# Shaping a nanobody against a head to tail adaptor

The target is a head to tail adaptor protein, or possibly one domain of it. The site is a mostly helical surface, joined by loop residues from both ends of the chain.

Target sequence: MGQLYADKEQMLKRYRAEDIADLTQDDETRLNAVLASTSALIDGYVAPRYRLPLQNKHDILTDAACDIAYYKLYYVDVPEGVRQRYEDAISLLKDIQSGKARLSEPTGTESSPRRKVFIKSQPRRFTNDMW

Starting nanobody (VHH): QVQLAESGGGLVQAGGSLRLSCAASGRTYNLYLLGWFRQAPGKERDFVAGINLFIGEKYYADSVKGRFTITRDNYKNTLYLQMDSLKPEDTAVYYCKGIYRDESTGARGDVWGQGTLVTVSS

The structures and every rise or fall in binding come from computation, and none has been checked by measurement. Numbering is sequential along each chain and follows no antibody scheme. Each variant is made from, and compared with, the best design so far, called the parent.

## The CDR loops against the helix and Trp131

What do I99L and E103Y do to the binder's affinity? They are predicted to lower it sharply. In the parent's CDR3, Ile99 rests against target Trp131 and Glu103 against target Ala36. Leucine's different branching or tyrosine's bulk may spoil the fit, but the variant cannot be placed reliably on the target, so its contacts are unknown.

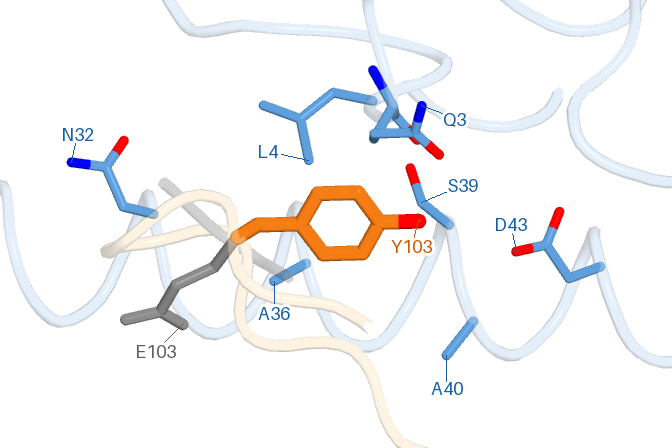
E103Y near target Asn32, Ala36 and Ser39, with the old side chain gray, the new one orange and target residues blue. In every panel, a dashed line is a polar contact in that particular model; the text goes by what most predictions agree on, which may be fewer bonds.

Can you make N30S, I55G and E103S without losing binding? No, a large drop is expected. Binder Asn30 only grazes the helix, whereas Ile55 lies against target Tyr45 and Gln97. Glycine removes that side chain and loosens CDR2, a plausible cost, though no dependable model of the complex emerges to show it.

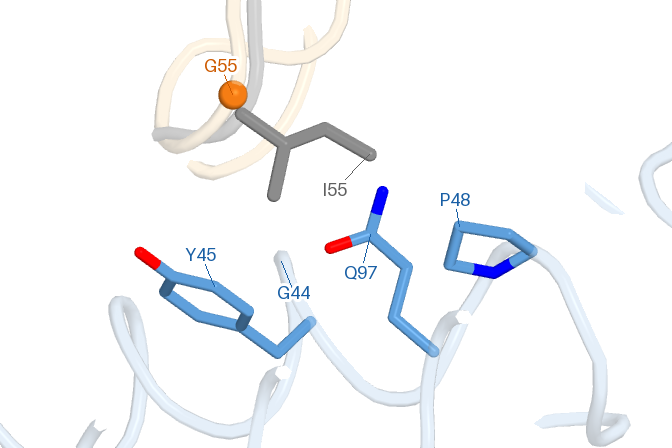
I55G laid onto the parent's pose, near target Tyr45, Pro48 and Gln97.

Do Y32Q, I55Y and E103I affect binding? They seem to: predicted binding weakens greatly. Binder Tyr32 covers target Ala40, Asp43, Gly44 and Leu52, and glutamine offers no ring to lay across that surface. Tyrosine may also crowd binder position 55. With the variant's placement uncertain, the blame cannot be divided.

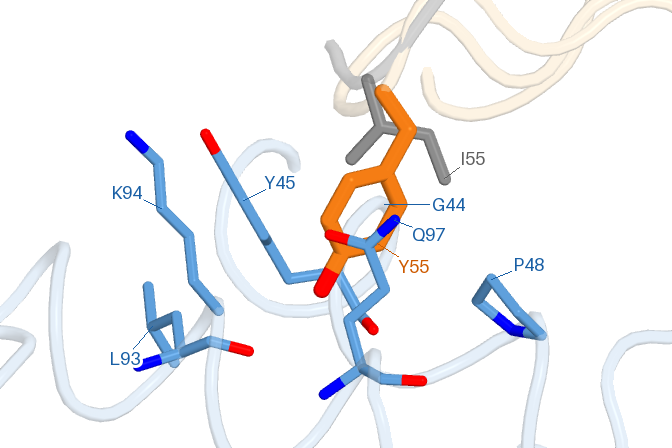
I55Y laid onto the parent's pose, near target Tyr45, Lys94 and Gln97.

What happens to affinity with L34M, F54V and E103S? It is predicted to rise greatly, and this variant becomes the parent. Binder Phe54 meets target Ala40 and Leu41, while the smaller Val54 sits against Leu41, Gly44 and Tyr45. Because glycine leaves a shallow hollow in a helix surface, a compact branched side chain may nestle there better than a ring.

Binder Met34, like the leucine before it, only brushes target Trp131, and Ser103 touches target Ala36 more lightly than glutamate does. Binder Tyr29 leaves target Ala33 and Ser37, and Tyr32 leaves target Leu52. The credit belongs to the three substitutions together.

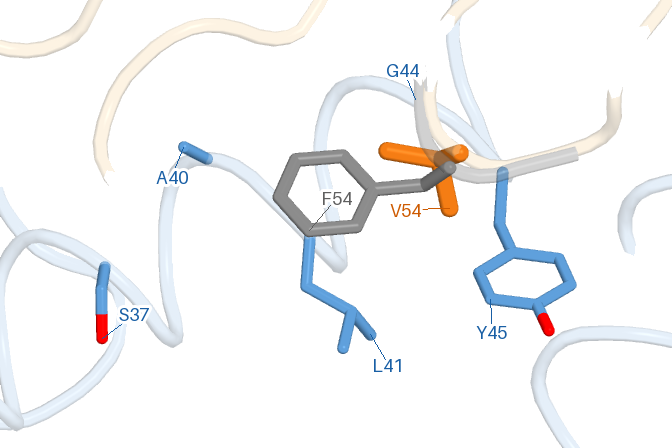
F54V beside target Ala40, Leu41, Gly44 and Tyr45.

## CDR2 and its neighbours around Gly44 and Tyr45

Is it safe to add L33F and I55Y? No, binding is expected to fall steeply. Binder Leu33 lies against target Met130 and Trp131, and Ile55 against target Tyr45 and Gln97. Aromatic rings may be too large for these spaces, although there is no trustworthy bound arrangement to inspect.

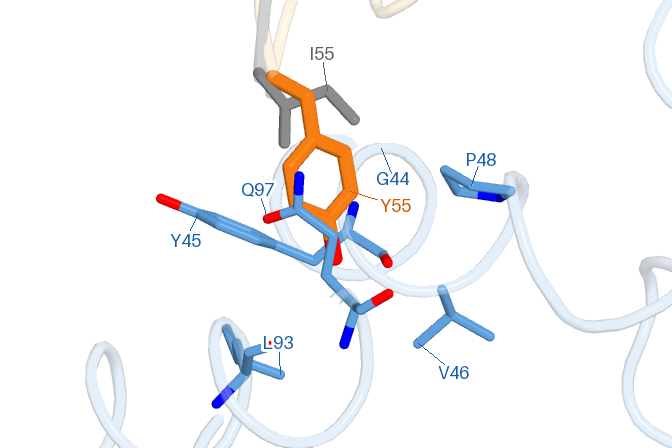
I55Y laid onto the parent's pose, near target Tyr45, Pro48 and Gln97.

Do V54R, R101L and G106Y change how the binder holds on? Apparently so: computed binding is far weaker. In the parent, Arg101 forms a salt bridge with target Asp43, hydrogen bonds to the Gln3 backbone and lies along Ser39 and Ala40. Leucine can make neither polar interaction. The variant also puts a charge in Val54's largely nonpolar seat and a ring at binder position 106, near target Gln3 and Leu4. Any of these could explain why it finds no clear position.

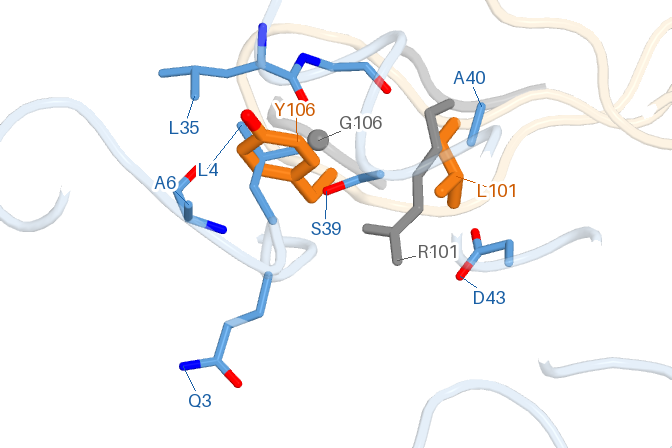
R101L and G106Y laid onto the parent's pose, near target Gln3, Leu4 and Asp43.

What do M34L, V54F and I55L do to affinity? They lower it greatly, by prediction. Binder Phe54 returns to target Ala40 and Leu41, giving up Gly44 and Tyr45, and Leu34 still skims target Trp131. Binder Leu55 keeps isoleucine's partners and adds target Pro48. Two substitutions are reversions, which suggests that Met34, Val54 or both matter, but Leu55 may carry its own cost.

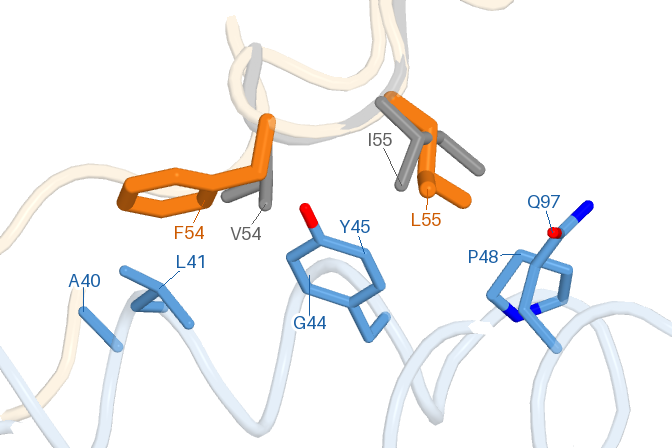
I55L and V54F beside target Leu41, Tyr45, Pro48 and Gln97.

Can you introduce I55V and G109V without sacrificing binding? Yes, predicted binding improves, and both substitutions pass into the new parent. Binder Val55 keeps target Tyr45 and Gln97 with a shorter side chain, while binder position 109 has no lasting target contact before or after. Elsewhere, binder Tyr32 gains a hydrogen bond to target Asp43, and binder Glu57 reaches target Pro48. The loops may settle more snugly, through either substitution or both.

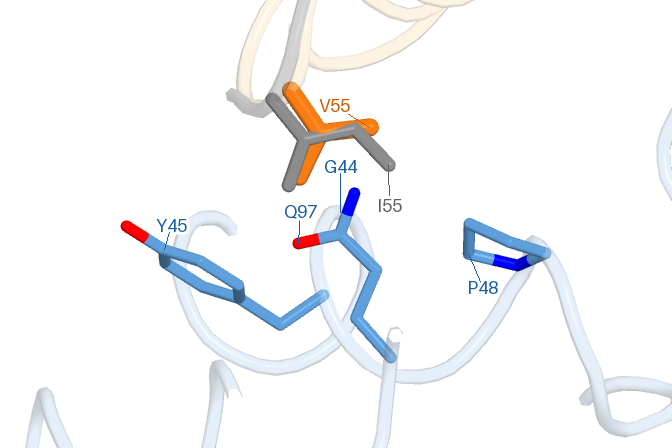
I55V beside target Gly44, Tyr45, Pro48 and Gln97.

Do N30Y, L33M and N52Y make a difference? They appear to: modelled binding weakens. Binder Asn52 hydrogen bonds to the backbone of target Gly44, whereas tyrosine forfeits that bond and leans on Ala47, Pro48 and Trp131. Binder Met33 keeps leucine's partners, but Tyr30 only skims the helix where Asn30 rests on target Ser37 and Ala40. The binder shifts, perhaps to accommodate the rings, so that its Tyr32 loses the bond to target Asp43 and its Val54 leaves target Leu41.

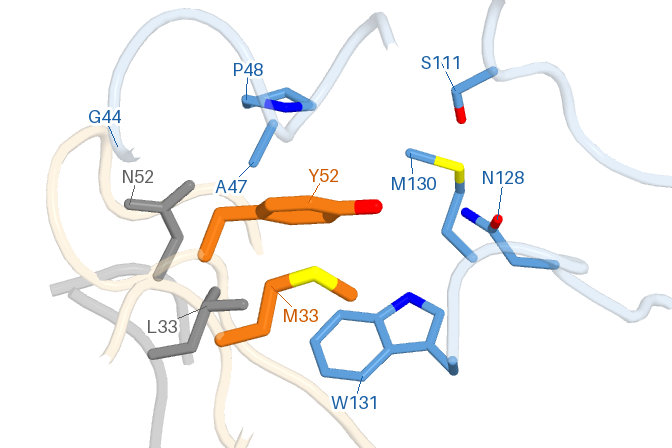
N52Y and L33M near target Gly44, Pro48, Met130 and Trp131.

How does affinity respond to N30Y, M34L and V54I? It is predicted to fall a long way. Binder Ile54 keeps valine's partners, Leu34 stays at the fringe of target Trp131, and Tyr30 now lies along target Ala33, Ala36 and Ser37, hydrogen bonding to the Ala33 backbone. These contacts do not explain the loss, a reminder that a new hydrogen bond need not mean a better design.

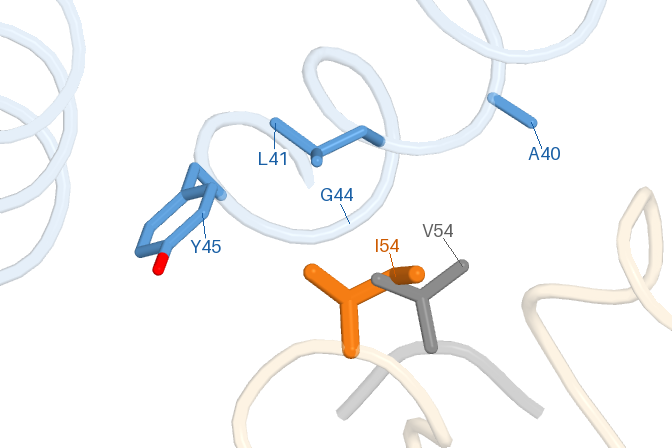
V54I beside target Ala40, Leu41, Gly44 and Tyr45.

## CDR3 near the target's N-terminus and Ala36

Can S104L, T105V and A107H go in at no cost? No, binding is expected to drop. Binder position 104 trades a faint touch on target Asn32 for one on Thr29. Binder Val105 grazes target Leu4 as well as Gly2, and His107 loses alanine's slight contact with Gly2. The larger side chains seem to find no pocket along this rim.

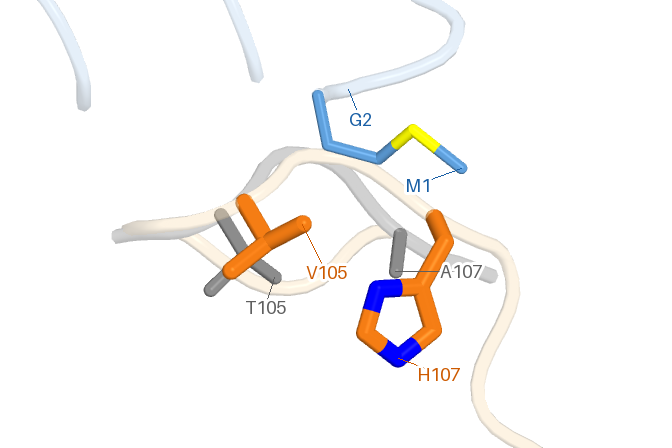
T105V and A107H near target Met1 and Gly2.

Do V54Q and D102Y influence binding? They seem to: it is computed to be much weaker. Glutamine brings a polar amide to valine's place against target Leu41, Gly44 and Tyr45, and tyrosine adds bulk where binder Asp102 hardly reaches target Ala36. Either could be harmful, and the modelled complex is too uncertain to say which.

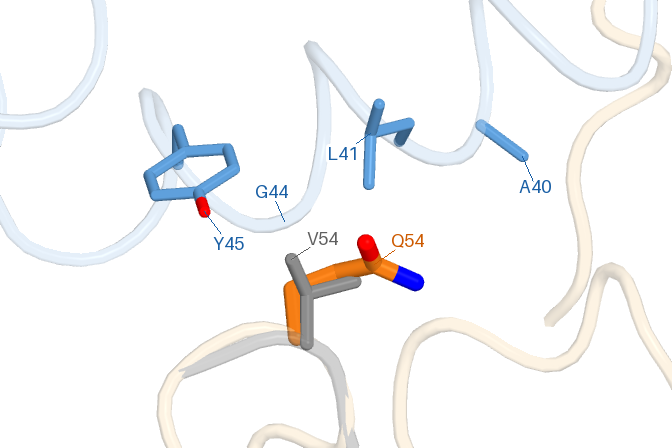
V54Q laid onto the parent's pose, near target Leu41, Gly44 and Tyr45.

What do G35H, G106N and A107G do to affinity? The prediction is a steep decline. The parent's small residues make only glancing contacts: Gly35 with target Trp131, Gly106 with the target's N-terminus and Ala36, and Ala107 with target Gly2. The variant has no convincing placement. The two original glycines may provide clearance or allow backbone shapes that larger residues resist.

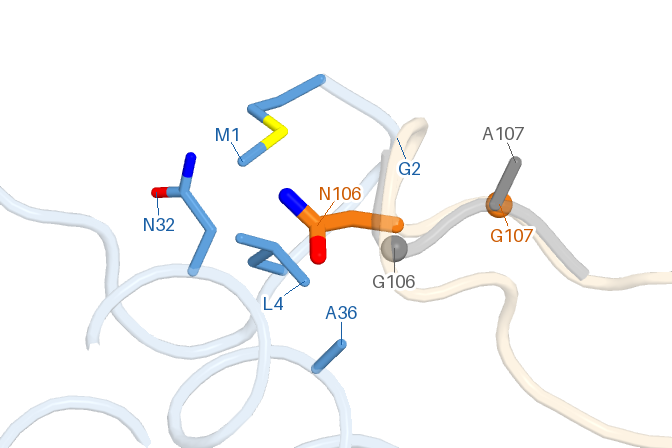
G106N and A107G laid onto the parent's pose, near target Gly2, Leu4 and Ala36.

## The binder's tyrosines at Asp43 and Trp131

Can you make Y32L and V55T and keep binding intact? No, a large loss is predicted. Leucine cannot reproduce binder Tyr32's hydrogen bond to target Asp43, and it moves to Ala47 and Pro48. Binder Thr55, shaped like valine but polar, keeps target Tyr45 and exchanges Gln97 for Gly44. As the binder shifts, its Asn52 leaves target Gly44 and its Val54 leaves target Leu41. New contacts, including a hydrogen bond from Asn52 to target Gln97, apparently do not compensate.

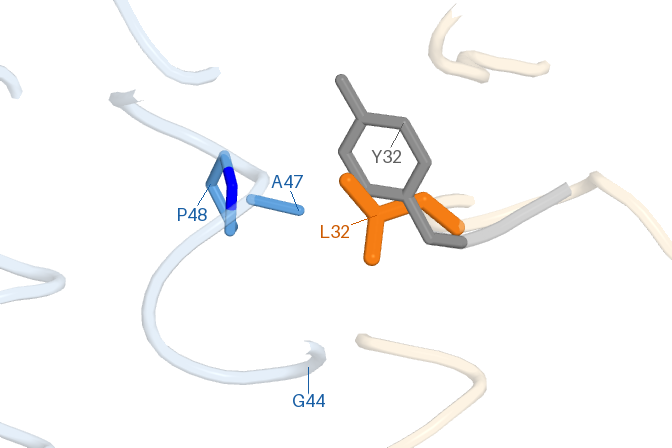
Y32L near target Gly44, Ala47 and Pro48, with the parent laid onto the new pose.

Do G35K and Y59P alter binding? They appear to: predicted binding weakens greatly. Binder Tyr59 touches target Met130 and Trp131, but proline retains only Trp131 and may distort the backbone. Binder Lys35 presses on the tryptophan that glycine merely grazes. The binder moves, and its Ile99 and Lys97 both lose their hold on Trp131, suggesting that the new lysine intrudes on space the ring needs.

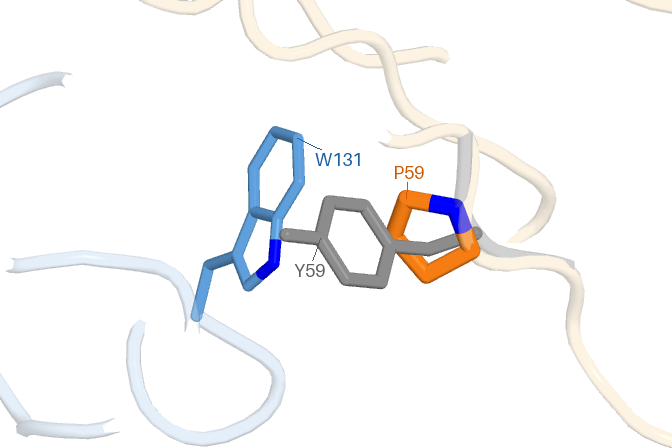
Y59P beside target Trp131, with the parent laid onto the new pose.

## The interface as a whole

The best design carries L34M, F54V, I55V, E103S and G109V, and is predicted to bind far better than the starting nanobody.

Final sequence: QVQLAESGGGLVQAGGSLRLSCAASGRTYNLYLMGWFRQAPGKERDFVAGINLVVGEKYYADSVKGRFTITRDNYKNTLYLQMDSLKPEDTAVYYCKGIYRDSSTGARVDVWGQGTLVTVSS

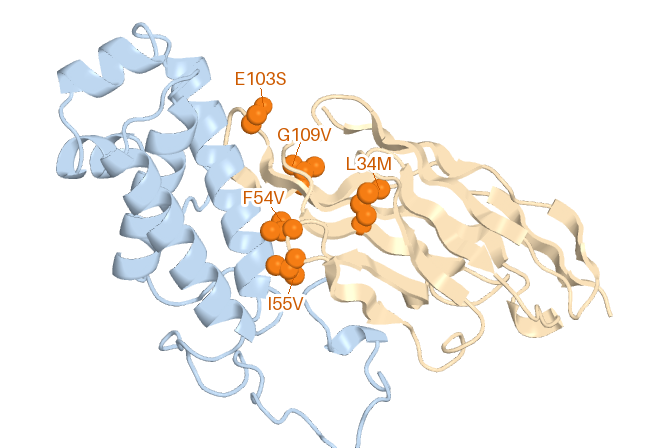
The final complex, with the target pale blue, the binder pale orange and side chains that differ from the start as orange spheres.

The predictions favor compact, nonpolar valines at binder positions 54 and 55, against target Leu41, Gly44, Tyr45 and Gln97. They also favor keeping the binder's polar anchors: Tyr32 and Arg101 on target Asp43, and Asn52 on the backbone of target Gly44. Target Trp131 is best served by a hydrophobic cradle of binder Leu33, Phe47, Tyr59 and Ile99, with Lys97 bonding to its backbone and Gly35 leaving room. Binder Met34, Ser103 and Val109 accompany the gains despite little or no target contact.

Since substitutions always come in groups here, each preference is an inference. On that footing, the predictions argue against large or polar residues at binder positions 54 and 55, removing the partners of target Asp43, crowding target Trp131, and adding bulk where CDR3 skirts the helix and the target's N-terminus.